User: An exposed tryptophan, flanked by a phenylalanine and a glycine-rich loop, marks this site on a YkgJ family cysteine cluster protein. The binder is an 83-residue minibinder.

Target: MADWFEEGLRFECIRCGRCCGGGPGAVWVTPVEAAAIADYLGITLEEFGRRYLRRFASGSLSLTEKPNYDCIFLENGRCAVYPVRPAQCRLFPFWKEHTTSRAAWEEGTGFCPGVGRGRLYTADEIRKILEEQA

Starting binder: GHNFMSYRALRDELGSIREAVRQGESDDVLARMAERVKDAVKYKLRHSPRGLGLFEQIEKQVRGDKAILLKALSELIAEVPQN

Structure prediction before any mutation:
Amino acid sequence: MADWFEEGLRFECIRCGRCCGGGPGAVWVTPVEAAAIADYLGITLEEFGRRYLRRFASGSLSLTEKPNYDCIFLENGRCAVYPVRPAQCRLFPFWKEHTTSRAAWEEGTGFCPGVGRGRLYTADEIRKILEEQA
Amino acid sequence: GHNFMSYRALRDELGSIREAVRQGESDDVLARMAERVKDAVKYKLRHSPRGLGLFEQIEKQVRGDKAILLKALSELIAEVPQN
């Protein structure tokens, strides 16, 4: 019943851009998030969709990628839309698949220099973040 | 690295391949789609011999039997952890 992270986990984003690259993936974007990013960029939602989104067969929307599979918003080693980044990026490293076990955590987040540093997220805070992703 | 090919992302990528097969997409496109997910499958499913075997069958059948390909894709999607 107790989660393996009962003592909490430390994290601090240092804006290093590592999670924005490193191979193919998906960054899920809701319509509300797309609108917020489009507004931040000063473009219409229609233009944002054409330039920055790709659609999966499921109907899900993801940010598109550069030809080298970096996120389209990775610029000069940093996220160009950091203040309005999608929830997936904002809630990293506290994803369901990372928190199922200590091994899953280490394997899924070990690349991030901010993991294990910064403030303590209590187990209750982590559970709340995970519930947001349900 | 592989952190942005979450389990959900992997399932949706495989679903897109399956839909592409249903729509009669070319073998070359199907092969590129399979190649895109290959490293993620090998890493995320490294503890699932069944999953890895299903992906090998997918790789063999992208230029082969599309009914076998569709079945393997559906079974592999089911092997991907929900979380």

How do they meet?

Expert: The binder's first helix lies across the target's W28 and F56, its N-terminal loop reaches toward C19, and its second helix and following loop face E65, E97 and E107. All structures and binding outcomes here are calculated, not measured. Each trial is compared with the parent sequence, the best design so far, and replacements always refer to the binder.

User: What does K44A do?

Expert: It is computed to be unfavorable. K44, in the second helix, forms a salt bridge with the target's E97. Alanine has neither the charge nor the reach, and the variant finds no reliable binding position.

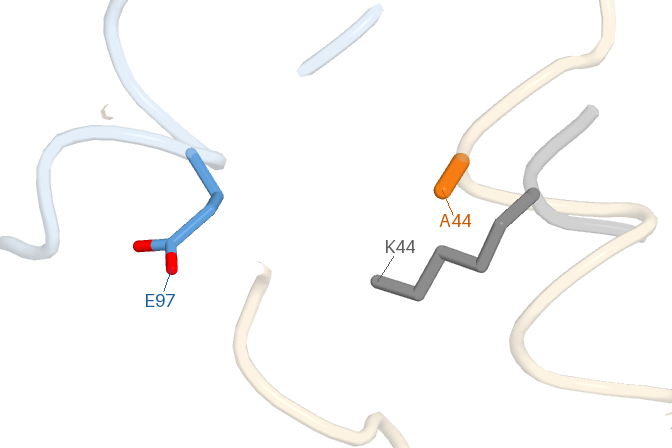
K44A beside E97, with the old side chain gray, the new one orange and target residues blue. Only one of the repeated predictions is pictured each time, with dashes for its possible hydrogen bonds; only those that persist from model to model count as bonds in the text.

User: And R36Q with R46L?

Expert: The pair is predicted to bind much worse. In the second helix, R36 pairs with the target's E65, touches P24 and hydrogen-bonds to the G25 backbone, despite like-charged R54 nearby. R46, in a loop, pairs with E107. Removing both charges leaves the placement uncertain, and either loss could be responsible.

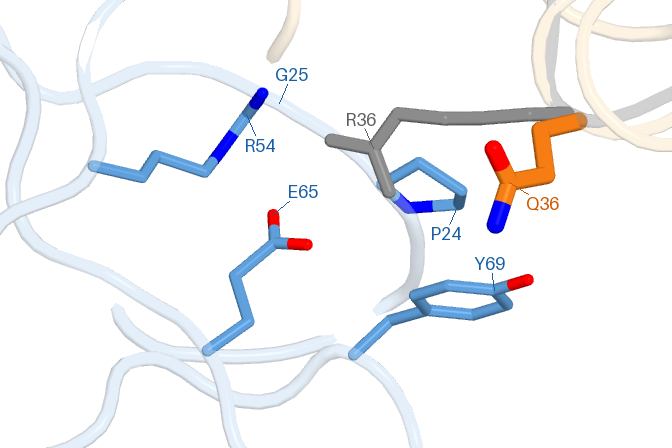
R36Q, overlaid on the parent's pose, near P24, G25, R54 and E65.

User: How about K44N?

Expert: It underperforms badly in silico, without a dependable pose. Asparagine is polar but short and neutral, so polarity alone seems insufficient opposite the target's E97.

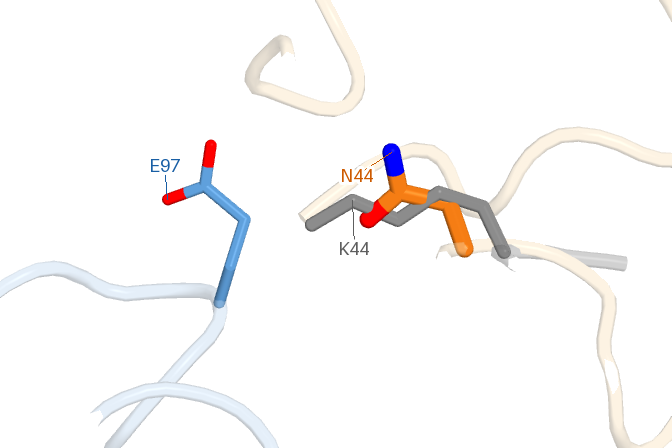
K44N beside E97.

User: What happens with R46Y?

Expert: This replacement is predicted to be very damaging. Tyrosine offers bulk but cannot reproduce arginine's salt bridge to the target's E107, which may explain why no convincing complex emerges.

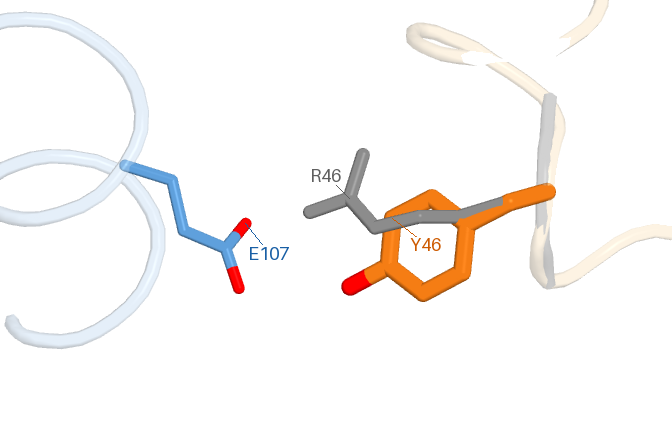
R46Y, overlaid on the parent's pose, beside E107.

User: What about A9I with E13V?

Expert: Together they are computed to be strongly unfavorable. In the first helix, A9 grazes the target's A26, W28 and F56, while E13 pairs with R54 and rests against F56. The variant adds branched hydrophobic side chains and removes that charge, but its uncertain pose cannot separate these effects.

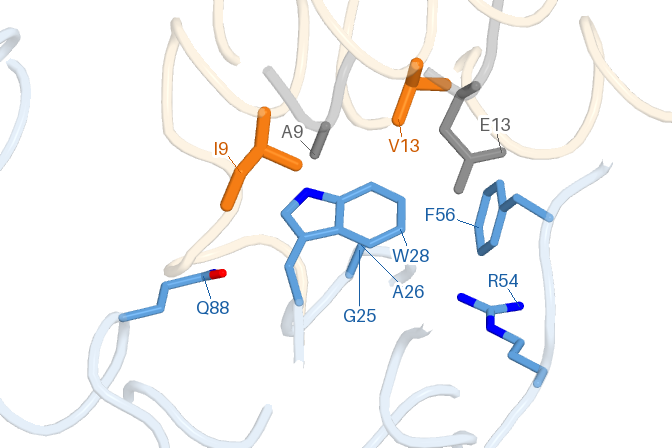
A9I and E13V near A26, W28, R54 and F56.

User: And N3D with E19D?

Expert: Predicted binding is far worse, with no trustworthy pose. N3, in the N-terminal loop, touches the target's F111, and E19, in the first helix, touches A57. Either added charge beside an aromatic ring or shortened reach could be the cause.

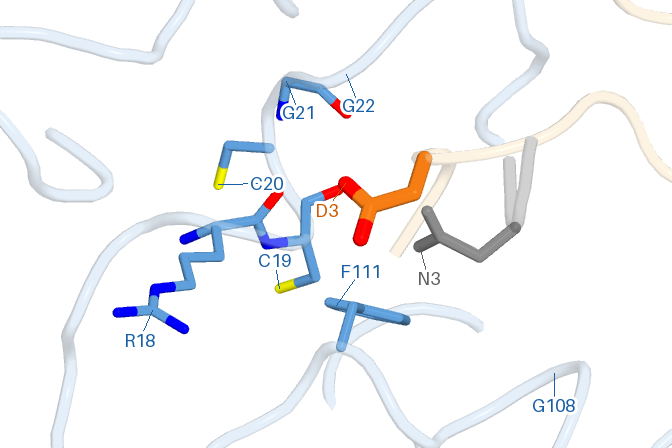
N3D near C19, G21 and F111.

User: How does N3H with S16D fare?

Expert: It outperforms by a wide margin in silico and becomes the parent sequence. Histidine keeps the contact with the target's F111. In the first helix, aspartate retains serine's hydrogen bond to the A57 backbone and adds packing against F56. The binder's G1 also gains a backbone hydrogen bond with G23. Neither replacement can be credited alone.

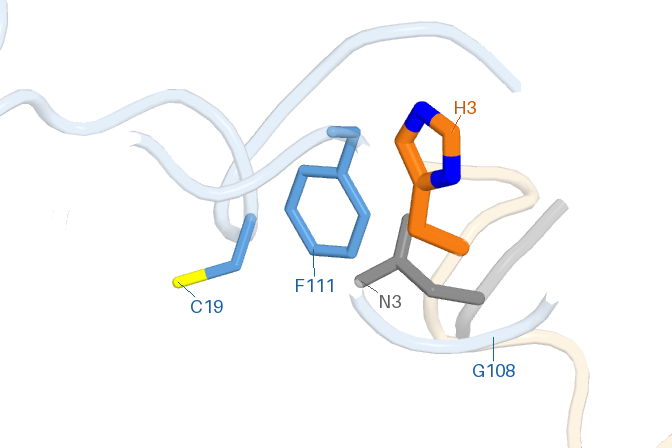
N3H near C19, G108 and F111.

User: What about A9I with R46M?

Expert: The combination is predicted to bind worse. Isoleucine fits against the target's A26 and W28, while methionine touches E107 without a salt bridge. The binder also loses hydrogen bonds from F4 to A26 and R8 to S60. The added packing apparently fails to cover these losses.

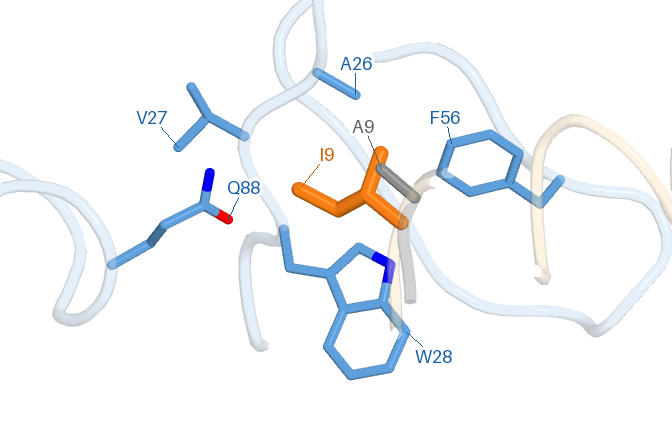
A9I near A26, W28 and F56.

User: And F4P with Y43H?

Expert: These are predicted to be advantageous, and both carry forward. F4 nestles among target residues including C19, V27, F92 and W95, whereas proline touches F111 instead. At the second helix's position 43, histidine gives up tyrosine's hydrogen bond to the E107 backbone.

Meanwhile the binder's N-terminus rearranges: G1 trades backbone bonds with G21 and G23 for one with Q88, and H2 bonds to the C19 backbone and contacts C20. Proline's rigidity may favor this arrangement, though the replacements are not tested separately.

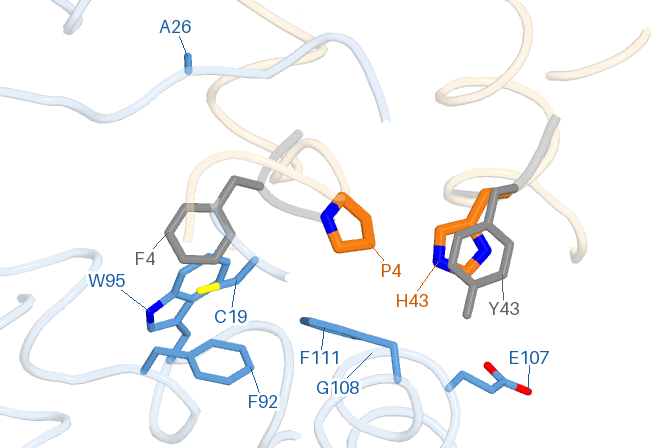
F4P and Y43H near C19, W95, E107 and F111.

User: What does E13V do alone?

Expert: It is computed to be highly unfavorable. Valine still touches the target's F56, but the R54 salt bridge disappears, as does the bond from the binder's D12 to S60. Hydrophobic contact seems a poor substitute for charge here.

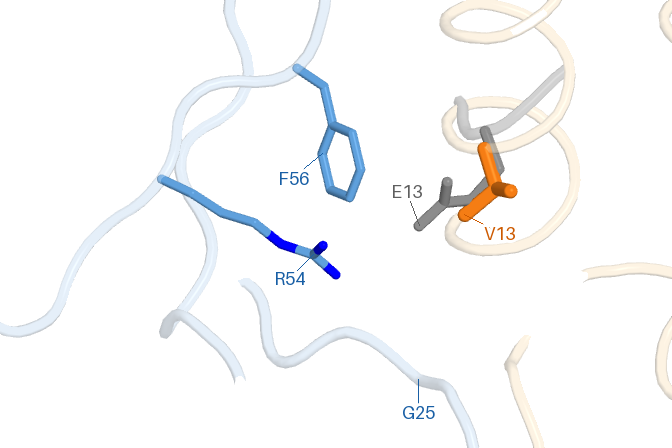
E13V near G25, R54 and F56.

User: How about P4N with N83D?

Expert: This variant underperforms severely in silico. Asparagine exchanges proline's contact with the target's F111 for a hydrogen bond to the G108 backbone, and G1 loses its bond to Q88. At the binder's C-terminus, N83 touches K96, whereas aspartate sits near negatively charged E97. Loop rearrangement and repulsion are both plausible causes.

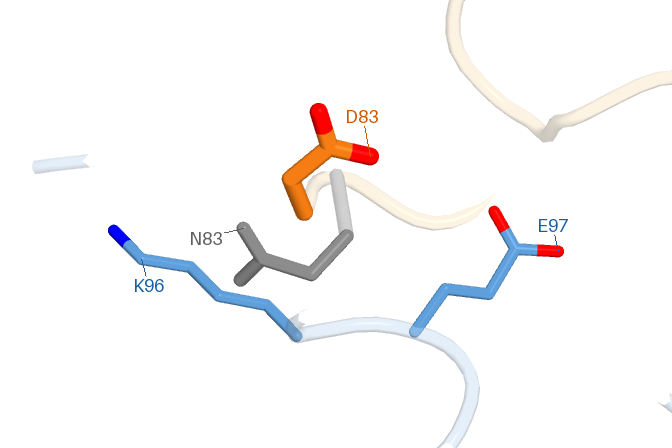
N83D near K96 and E97.

User: And H3N with D16S?

Expert: Restoring these starting residues is predicted to be very damaging, and the pose becomes uncertain. In the parent, H3 lies along the target's G21 to G23 and hydrogen-bonds to the loop backbone, while D16 engages F56 and A57. Serine can also bond to A57, so that bond alone probably does not explain the difference.

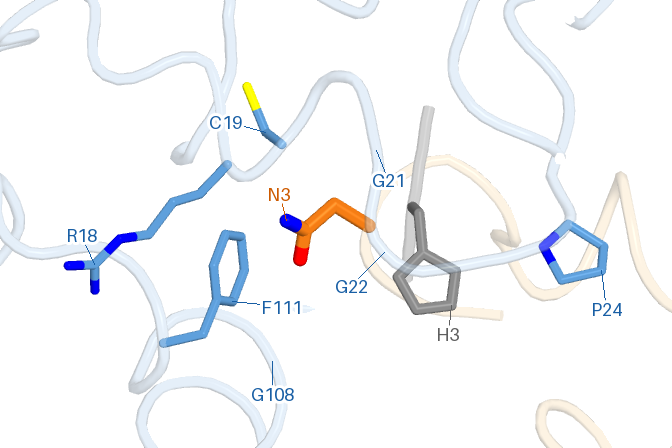
H3N near C19, G21, G22 and P24.

User: What about D12E?

Expert: It is computed to be favorable and joins the parent sequence. Both acids, on the first helix, lie against the target's W28 and F56 and hydrogen-bond to S58 and S60. Glutamate's extra methylene may ease the geometry, but the unchanged contacts do not explain the gain.

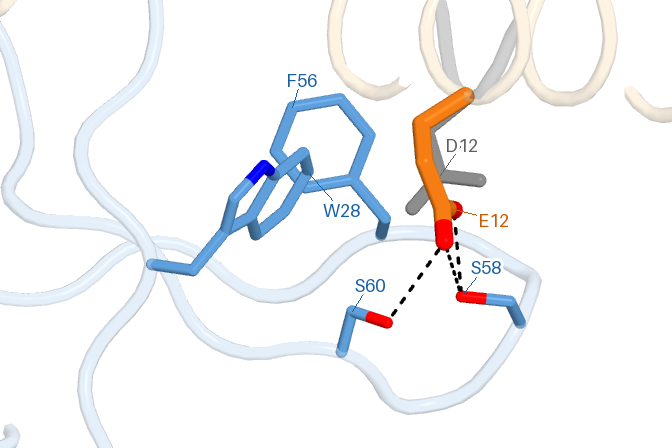
D12E near W28, F56, S58 and S60.

User: How does D16F with K44N fare?

Expert: It is predicted to bind far worse. Phenylalanine keeps contact with the target's F56 but cannot hydrogen-bond to A57, and asparagine loses hold of E97. N-terminal backbone bonds to A26 and C19 also vanish. K44N is damaging alone in an earlier parent, so phenylalanine's share is unclear.

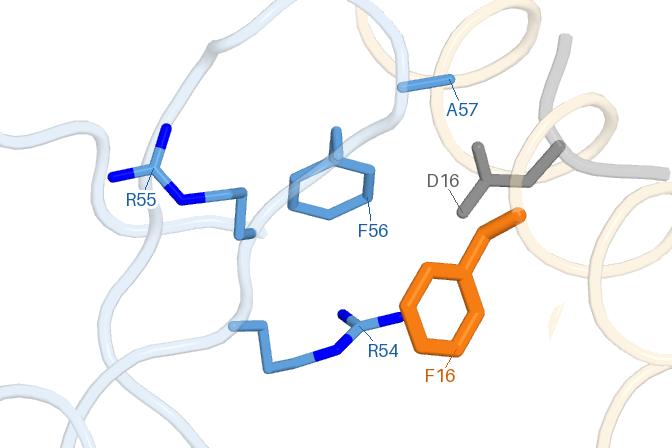
D16F near R54, F56 and A57.

User: And D16I?

Expert: It underperforms in silico. Isoleucine preserves packing against the target's F56 but loses the A57 backbone bond, suggesting that this position benefits from a polar tip.

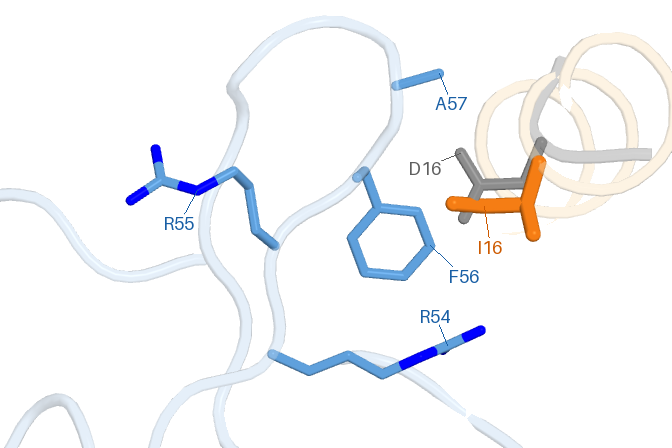
D16I near R54, F56 and A57.

User: What about G1L with R36N?

Expert: The pair is computed to be strongly unfavorable, with no settled placement. G1 bonds through its backbone to the target's Q88, and leucine might crowd the terminus. Asparagine cannot maintain R36's salt bridge with E65. Either could account for the drop.

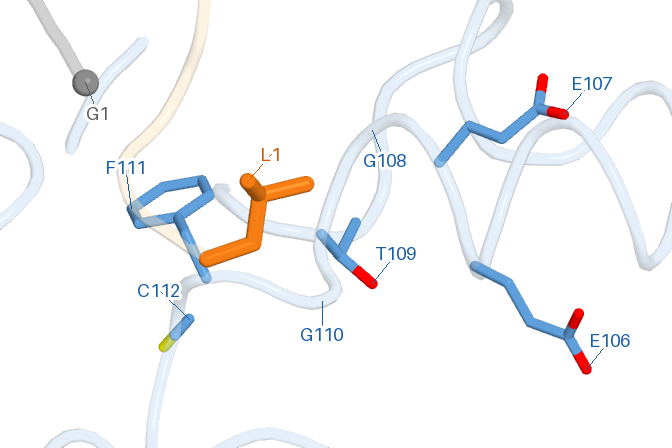
G1L, overlaid on the parent's pose, near E107, G108 and F111.

User: And K44M with R46N?

Expert: Predicted binding is much worse. Neither new side chain holds steady contact with the target, so the salt bridges to E97 and E107 are gone, and G1 loses its bond to Q88. Methionine approximates lysine's length, which suggests that reach without charge is not enough, although both positions change together.

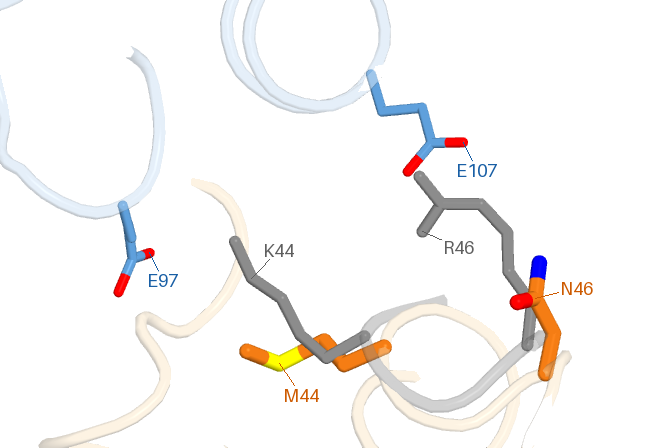
K44M and R46N near E97 and E107.

User: Which design is best overall?

Expert: The one carrying N3H, F4P, D12E, S16D and Y43H. It is predicted to bind far better than the start, with a confidently modelled interface.

Final binder: GHHPMSYRALREELGDIREAVRQGESDDVLARMAERVKDAVKHKLRHSPRGLGLFEQIEKQVRGDKAILLKALSELIAEVPQN

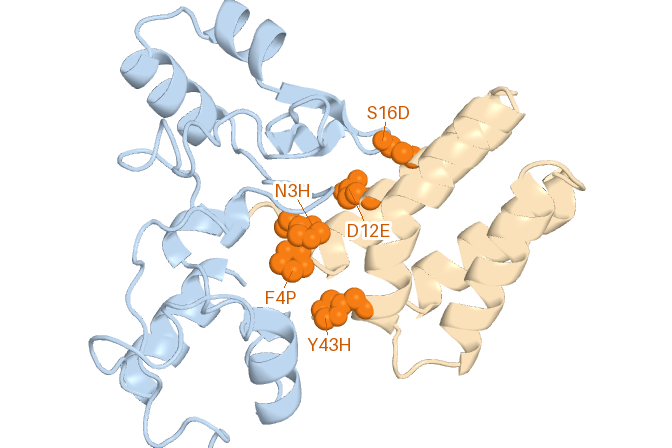
The final complex, with the target pale blue, the binder pale orange and side chains that differ from the start as orange spheres.

User: What does this target want from a binder?

Expert: The predictions favor complementary charges: binder K44 opposite the target's E97, R46 opposite E107, and E13 opposite R54. They also favor keeping R36 near E65, though it is only replaced alongside other residues.

Across the target's W28 and F56, they favor side chains that both pack and hydrogen-bond: glutamate at binder position 12, reaching S58 and S60, and aspartate at 16, reaching the A57 backbone. At the binder's N-terminus, the favored arrangement has G1 bonding to Q88, H2 and H3 following the glycine-rich loop, and P4 against F111, with individual contributions unresolved.

The predictions argue against neutralizing the salt bridges, putting purely hydrophobic side chains at binder positions 13 or 16 and, more tentatively, placing an acid near the target's E97.